Swapping residues in a nanobody against a phosphopantetheine-binding protein

The target is a phosphopantetheine-binding protein from Dolichospermum circinale.

Target sequence: MNNRQEILEILGEAMEINSAELTEETVLESLGDAWDSVAILSVISIIDSHAQTSIPVNLIVESKTIKNLIDLVYKNDN

Starting nanobody, numbered sequentially along the chain: EVQLVESGGGLVQPGGSLRLSCAASGRRFSDAAIGWFRQAPGKGRELVASISLSGDRTYYPDSVEGRFTISRDNAKRMVYLQMNSLRAEDTAVYYCAALLYGEDGEVELYWGQGTQVTVSS

Structure prediction before any mutation:
Amino acid sequence: MNNRQEILEILGEAMEINSAELTEETVLESLGDAWDSVAILSVISIIDSHAQTSIPVNLIVESKTIKNLIDLVYKNDN
Amino acid sequence: EVQLVESGGGLVQPGGSLRLSCAASGRRFSDAAIGWFRQAPGKGRELVASISLSGDRTYYPDSVEGRFTISRDNAKRMVYLQMNSLRAEDTAVYYCAALLYGEDGEVELYWGQGTQVTVSS
């Protein structure tokens, strides 16, 4: 089962960023071209693979930080 | 507003190759980022390749990098996935998907019907 650090590392790989340079406080907009529609497609896949529920894509696009994305993976529908 | 139709799937031996095509119709194909996703029975949809609007940025997960290549031809409204060195675990229904921004900043995600790829010895 994945922990938050593992999800952070997976997100960094998908955006082609050294995960050692990412934190949960990292602002997605500060990543510039790395946070684009290609990155969003990757994040959709990551969240769909790791979350227990289907996450609306608009929540992904509305995220501001890495923490916001990771929180979507652990969004509980129970 | 965007319709997507996949083709090119089929049965292939391990180590073989297939080329999938995604034909797009409707407005704003050139405004969409395109991804190829696959879904094996009982699993979620997994992205295997994506390409930016202009085609200048692509992404592949490690599971397919070096084996799969995405490309697009905006004039012909086509996206392709070249799959080489196929393995049994590549067996899935493959879907193309288009990600578009709406007029008010909302995101729209359109899916094709899917094409079956089966890799079997």

All structures and binding changes here are computed predictions, not laboratory measurements.

1. Problem: What happens when the nanobody takes two swaps, glycine 35 to glutamate in CDR1 and tyrosine 59 to phenylalanine in CDR2?

Solution: The variant is expected to be a much weaker binder, with no reliable placement on the target. The starting design remains the parent sequence. There, Gly35 grazes target Leu41 and Tyr59 rests against target Ala14. Phenylalanine keeps the ring, so a charged side chain crowded beside Leu41 seems the likelier problem.

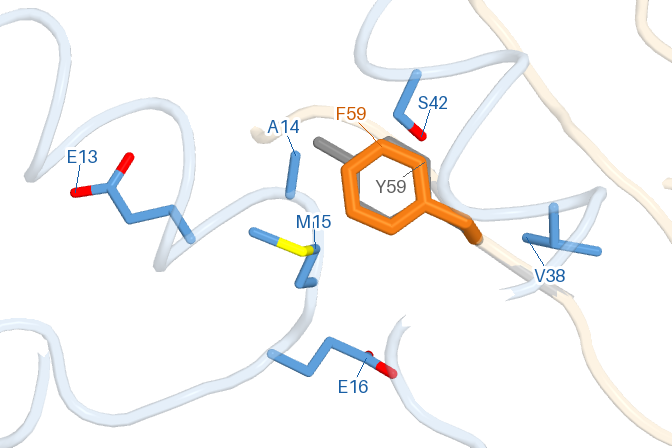
Tyrosine 59 to phenylalanine, laid onto the parent pose near target Ala14, with the old side chain gray, the new orange and target residues blue. Here and below, any dashes link polar atoms that lie close in one sampled model; the text counts only contacts that most of the models share.

2. Problem: How do arginine 57 to threonine and tyrosine 59 to aspartate, both in CDR2, fare?

Solution: They come out far behind in the prediction and are dropped. Arg57 normally lies against target Asp36 and Val38, forming a salt bridge with the aspartate. No dependable pose emerges, but removing a positive charge and adding a negative one plausibly suits this acidic region badly.

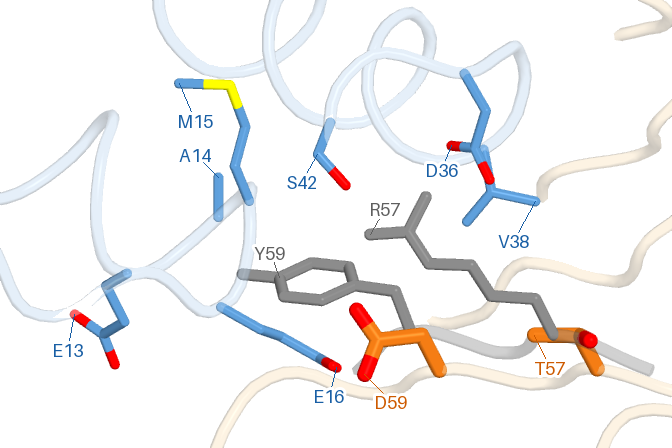
Arginine 57 to threonine and tyrosine 59 to aspartate, with target Ala14, Glu16, Asp36 and Val38.

3. Problem: What follows from arginine 57 to histidine, with leucine 99 to alanine in CDR3?

Solution: This is a poorer predicted binder, and the parent sequence stays. The nanobody docks differently: His57 leaves target Asp36 to hydrogen-bond with target Ser54 and touch Ile55 and Pro56. Leu99 covered target Ser37, Ile40 and Leu41, whereas alanine reaches only Leu41. Either loss could unseat the original pose.

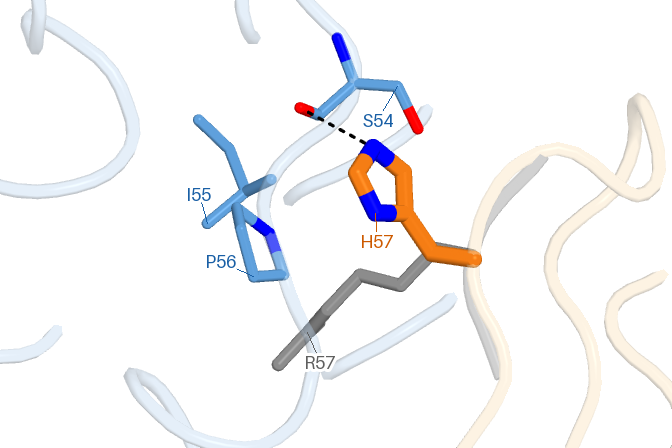
Arginine 57 to histidine by target Ser54, Ile55 and Pro56, with the old binder laid onto the new pose.

4. Problem: What is the combined effect of serine 52 to glutamine, tyrosine 59 to phenylalanine, glutamate 106 to glutamine and leucine 109 to phenylalanine?

Solution: Predicted binding is about level, so none is kept. In CDR3, the larger Phe109 settles against target Ile44 and Val57, but Val107 loses its contact with Val57 and its backbone hydrogen bond to target Asn58. Ala33 gains target Val38 and Leu41, while the other new residues touch little. Gains and losses may cancel. Tolerance of Phe59 here points to Glu35 as the trouble in variant 1.

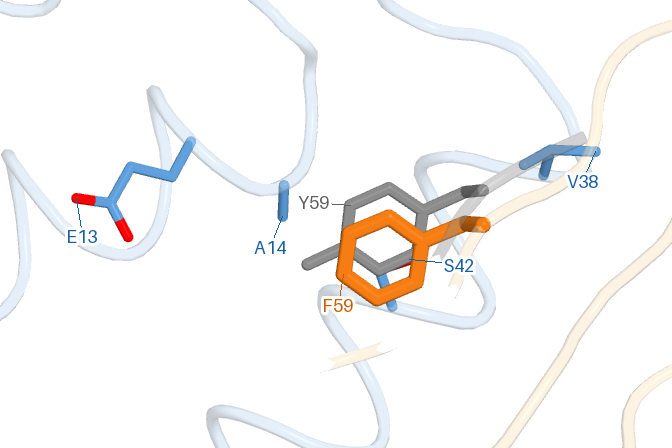
Tyrosine 59 to phenylalanine, with target Ala14, Val38 and Ser42.

5. Problem: Where do arginine 57 to valine and tyrosine 59 to aspartate leave the design?

Solution: The pair is computed to be strongly unfavorable and is discarded, with no trustworthy pose. Valine, like threonine, cannot form a salt bridge with target Asp36. Both variants also carry Asp59, so the blame cannot be divided.

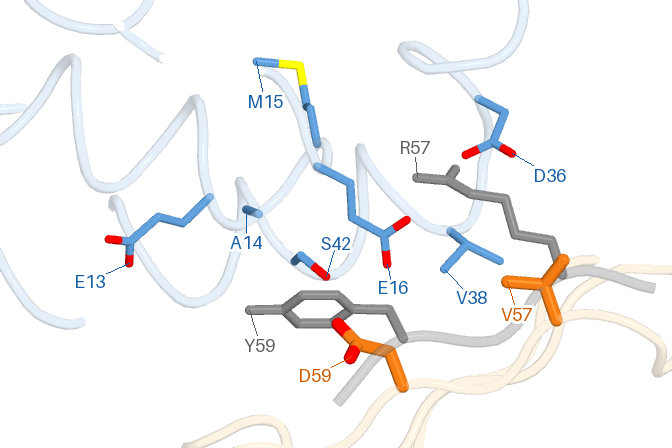
Arginine 57 to valine and tyrosine 59 to aspartate, with target Ala14, Glu16, Asp36 and Val38.

6. Problem: What about glycine 35 to arginine with tyrosine 59 to threonine?

Solution: A much poorer predicted binder results, and the parent sequence stands. The complex cannot be modelled with confidence. Large side chains of either charge at position 35 now accompany steep losses, suggesting too little room beside target Leu41, though losing the Tyr59 ring may contribute.

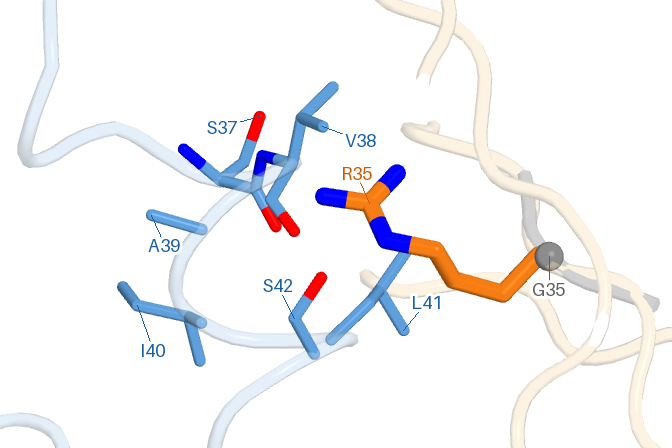
Glycine 35 to arginine, laid onto the parent pose near target Val38 and Leu41.

7. Problem: How does the nanobody respond to tyrosine 59 to asparagine and, in CDR3, tyrosine 101 to phenylalanine?

Solution: The prediction hardly moves, and neither swap is retained. Asn59 trades contact with target Ala14 for a hydrogen bond to target Ser42. Phe101 sits more firmly on target Val61, and Val107 adds contact with target Asn58. Position 59 apparently can do without a ring.

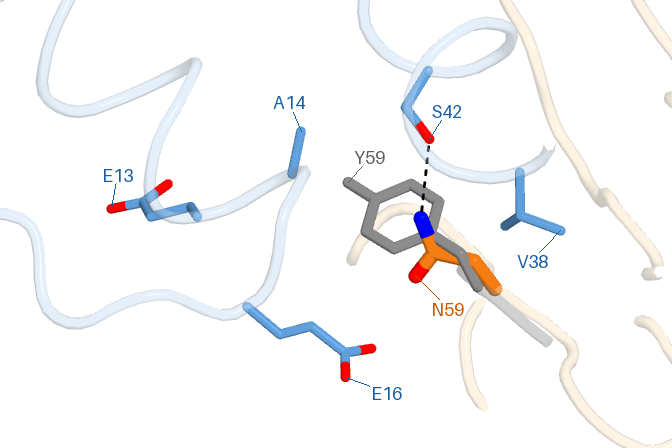
Tyrosine 59 to asparagine, with target Ala14 and Ser42.

8. Problem: What do isoleucine 51 to proline and serine 52 to proline do in CDR2?

Solution: The variant falls far behind in the prediction and is set aside, lacking a credible pose. Both original residues only brush target Val38, so lost contacts explain little. Consecutive prolines restrict the backbone and remove its hydrogen-bond donors, which could distort the loop carrying Arg57.

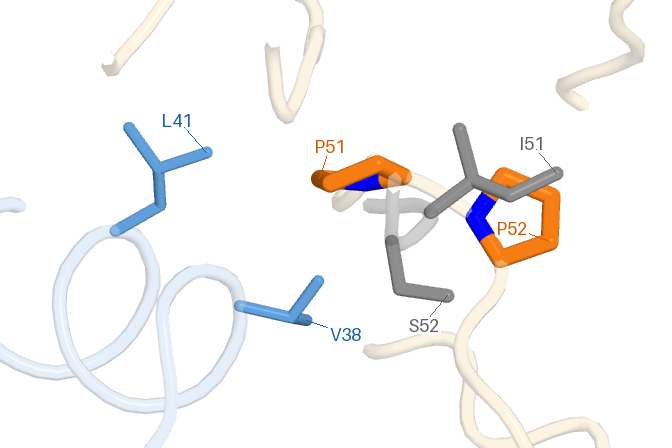
Isoleucine 51 to proline and serine 52 to proline, with target Val38 and Leu41.

9. Problem: What comes of alanine 33 to asparagine, arginine 57 to methionine, leucine 99 to phenylalanine and valine 107 to threonine?

Solution: This is expected to be a far weaker binder, so the parent sequence holds. No convincing complex forms. The swaps disturb contacts in all three loops: Ala33 with target Ser37, Arg57 with target Asp36, Leu99 with target Ile40 and Leu41, and Val107 with target Val57 and Val61. Methionine has length but no charge, and phenylalanine changes the hydrophobic fit, yet no single cause is isolated.

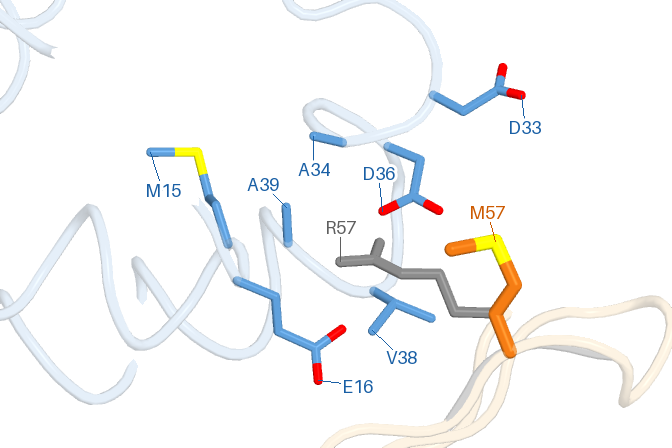
Arginine 57 to methionine, laid onto the parent pose near target Asp36 and Val38.

10. Problem: How do serine 52 to aspartate and valine 107 to alanine compare with the parent sequence?

Solution: They come out ahead in the prediction, making this the new parent sequence. Asp52 only skims target Ser37 and Val38. Ala107 gives up target Val57 but keeps Val61 and the backbone hydrogen bond to Asn58, while Tyr101 now leans on Val61. The smaller residue may let CDR3 settle better, though either swap could be responsible.

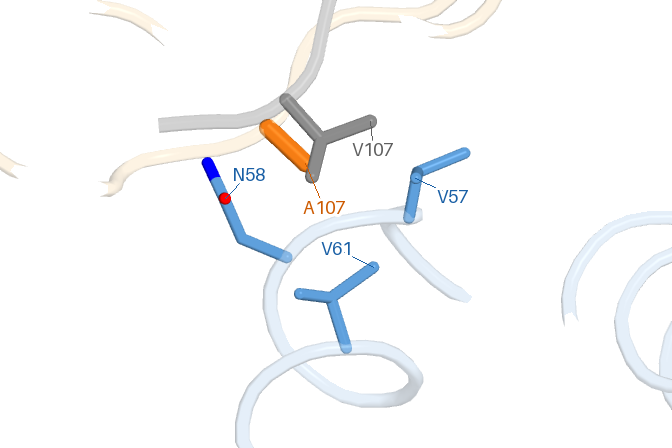
Valine 107 to alanine, with target Val57, Asn58 and Val61.

11. Problem: What happens with tyrosine 59 to aspartate and leucine 109 to tyrosine?

Solution: The variant is a much poorer predicted binder and is not kept. Asp59 puts a negative charge near target Glu16, which tyrosine merely grazed. Leu109 touched target Ile44 and Val57, but Tyr109 holds only Val57. Leu99 also loses target Leu41, and Ala107 its hydrogen bond. Since neutral Asn59 was tolerated, charge repulsion is a plausible contributor.

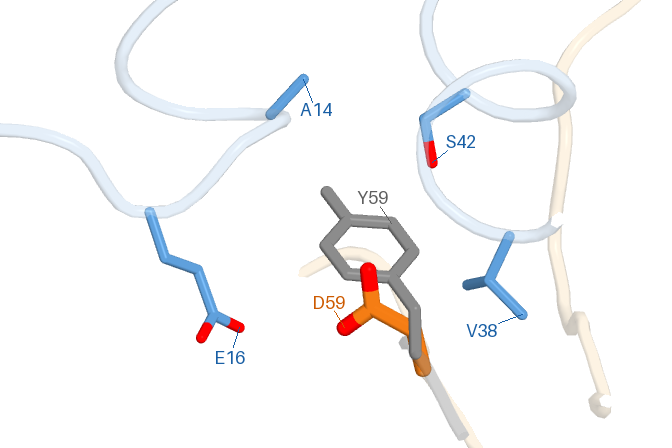
Tyrosine 59 to aspartate, with target Ala14 and Glu16.

12. Problem: What is the result of serine 50 to isoleucine in CDR2 with leucine 99 to valine?

Solution: These swaps are computed to be highly unfavorable and are dropped, leaving the pose uncertain. Both original residues press on target Leu41. Isoleucine may crowd it, while the shorter valine may fall short of target Ser37 and Ile40. Hydrophobic character alone does not seem sufficient.

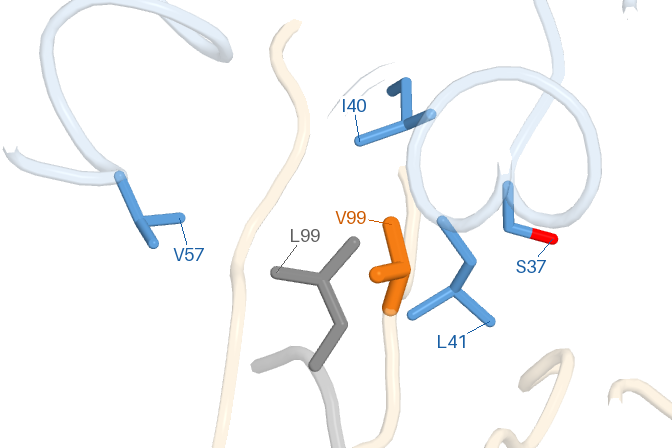
Leucine 99 to valine, with target Ser37, Ile40 and Leu41.

13. Problem: What do tyrosine 101 to isoleucine and glutamate 106 to threonine bring to CDR3?

Solution: The variant is expected to be a stronger binder and becomes the parent sequence. Ile101 leaves target Val61 and just reaches Ile40, Thr106 loosens contact with target Asn58, and Ala107 regains target Val57. These contacts do not clearly explain the gain, though shedding a negative charge may help against an acidic target.

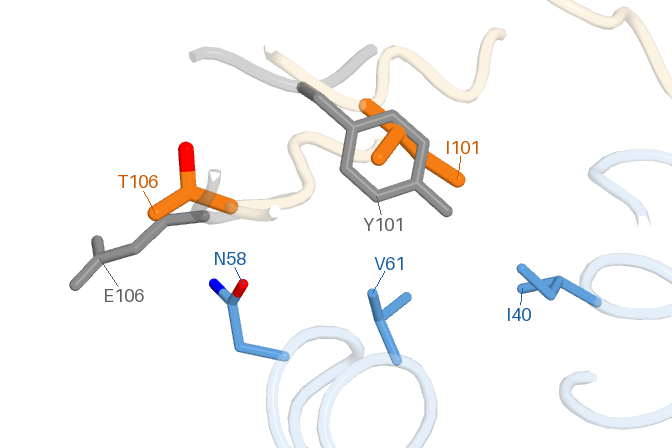
Tyrosine 101 to isoleucine and glutamate 106 to threonine, with target Ile40, Asn58 and Val61.

14. Problem: How does a variant with glycine 35 to alanine, aspartate 52 to glutamate, leucine 99 to threonine and glycine 105 to asparagine fare?

Solution: It comes out far behind in the prediction, with no reliable docking, and the parent sequence remains. Thr99 brings a shorter, polar side chain to target Ile40 and Leu41, a likely cost. The other positions touch the target only lightly, but replacing two glycines could add crowding or backbone strain.

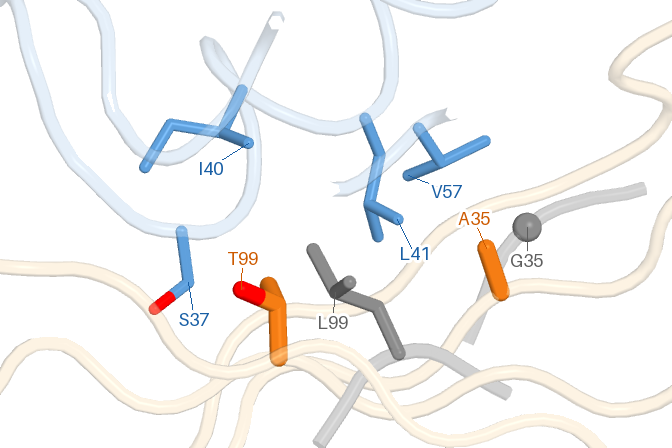
Leucine 99 to threonine and glycine 35 to alanine, with target Ser37, Ile40 and Leu41.

15. Problem: What follows from alanine 33 to serine in CDR1 and glutamate 108 to aspartate in CDR3?

Solution: The pair is computed to be roughly neutral and is not adopted. Ser33 turns a simple contact with target Ser37 into a hydrogen bond, while position 108 makes no lasting contact either way. The bond may only repay the cost of taking a hydroxyl out of water.

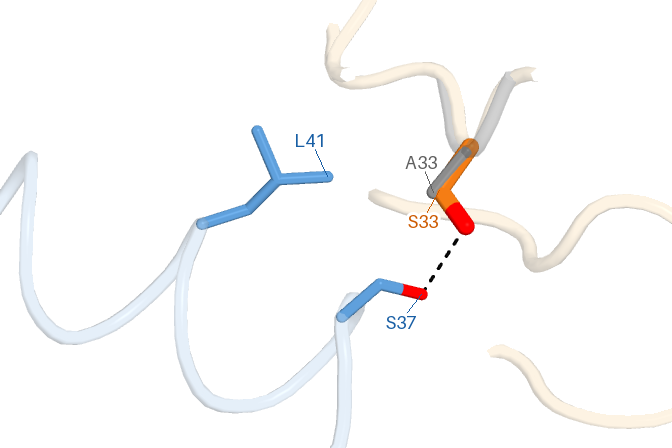
Alanine 33 to serine, with target Ser37 and Leu41.

16. Problem: What is the effect of alanine 33 to serine, threonine 58 to isoleucine, glycine 102 to tyrosine and glutamate 103 to proline?

Solution: This is a better predicted binder, and all four swaps enter the parent sequence. Ser33 again hydrogen-bonds to target Ser37, while the other three stay off the target. In the framework, Phe37 gains target Ile44, and Arg45 adds a salt bridge to target Asp48 and a backbone hydrogen bond to target Ser45. Arg57 loses some contact with target Asp36 but keeps its salt bridge. Since Ser33 brought no gain before, the others may act indirectly, through loop shape or charge.

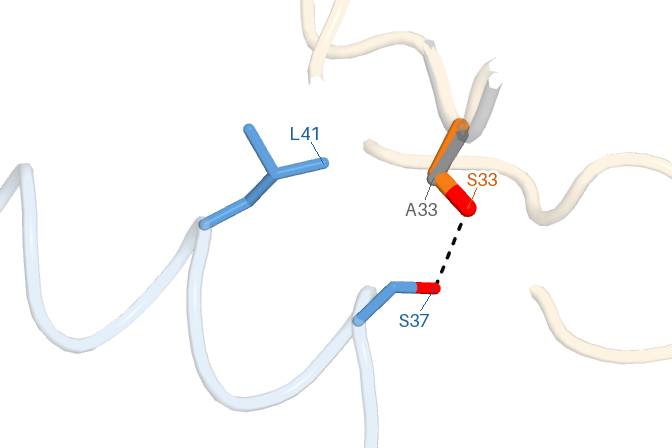
Alanine 33 to serine, shown beside target Ser37 and Leu41.

17. Problem: What happens with serine 33 to tyrosine and leucine 109 to phenylalanine?

Solution: The variant is expected to be a much weaker binder, has no dependable pose and is discarded. Leu109 lay against target Ile44 and Val57, as phenylalanine managed to in variant 4. Suspicion therefore falls more on Tyr33, whose ring may not fit where serine bonded to target Ser37.

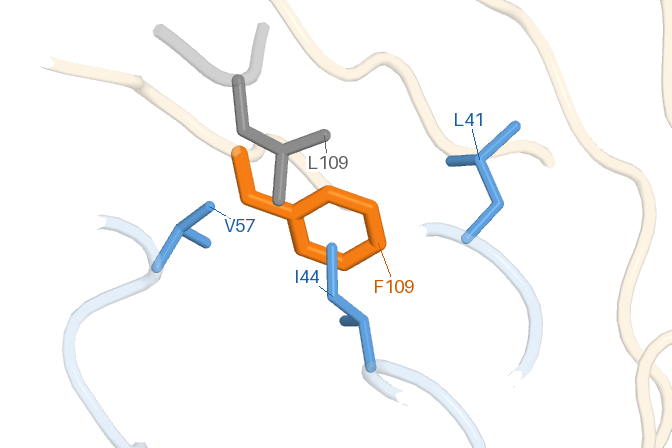
Leucine 109 to phenylalanine, with target Leu41, Ile44 and Val57.

The best design is variant 16, which carries forward the swaps of variants 10 and 13. It is a far better predicted binder than the start, with a moderately confident interface.

Final sequence: EVQLVESGGGLVQPGGSLRLSCAASGRRFSDASIGWFRQAPGKGRELVASIDLSGDRIYYPDSVEGRFTISRDNAKRMVYLQMNSLRAEDTAVYYCAALLIYPDGTAELYWGQGTQVTVSS

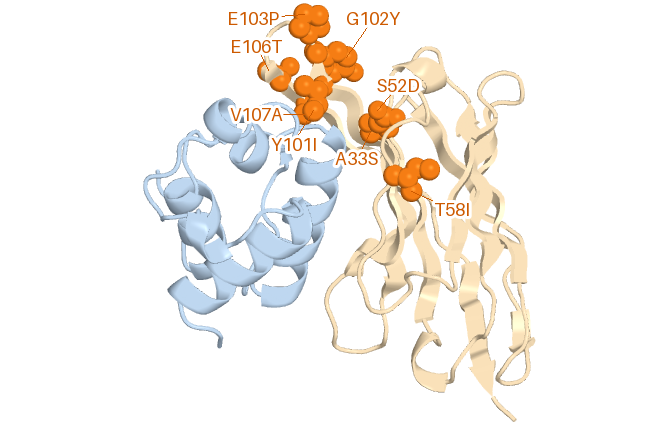
The final complex, with the target pale blue, the binder pale orange and side chains that differ from the start as orange spheres.

What does this target want from a binder? The predictions favor close hydrophobic cover of its Ile40, Leu41, Ile44, Val57 and Val61. The nanobody supplies this through Leu99, Ala107 and Leu109 in CDR3, with Phe37 and Leu47 in the framework. They also favor Arg57 and Arg45 opposite target Asp36 and Asp48, and a backbone hydrogen bond from position 107 to target Asn58. Small residues suit positions 33, 35 and 50, facing target Ser37 and Leu41, and position 59 accepts tyrosine, phenylalanine or asparagine.

The predictions disfavor bulk at 33, 35 or 50, aspartate at 59 near target Glu16, paired prolines at 51 and 52, and replacing Arg57 or Leu99. Because every variant combines swaps, these preferences remain inferences.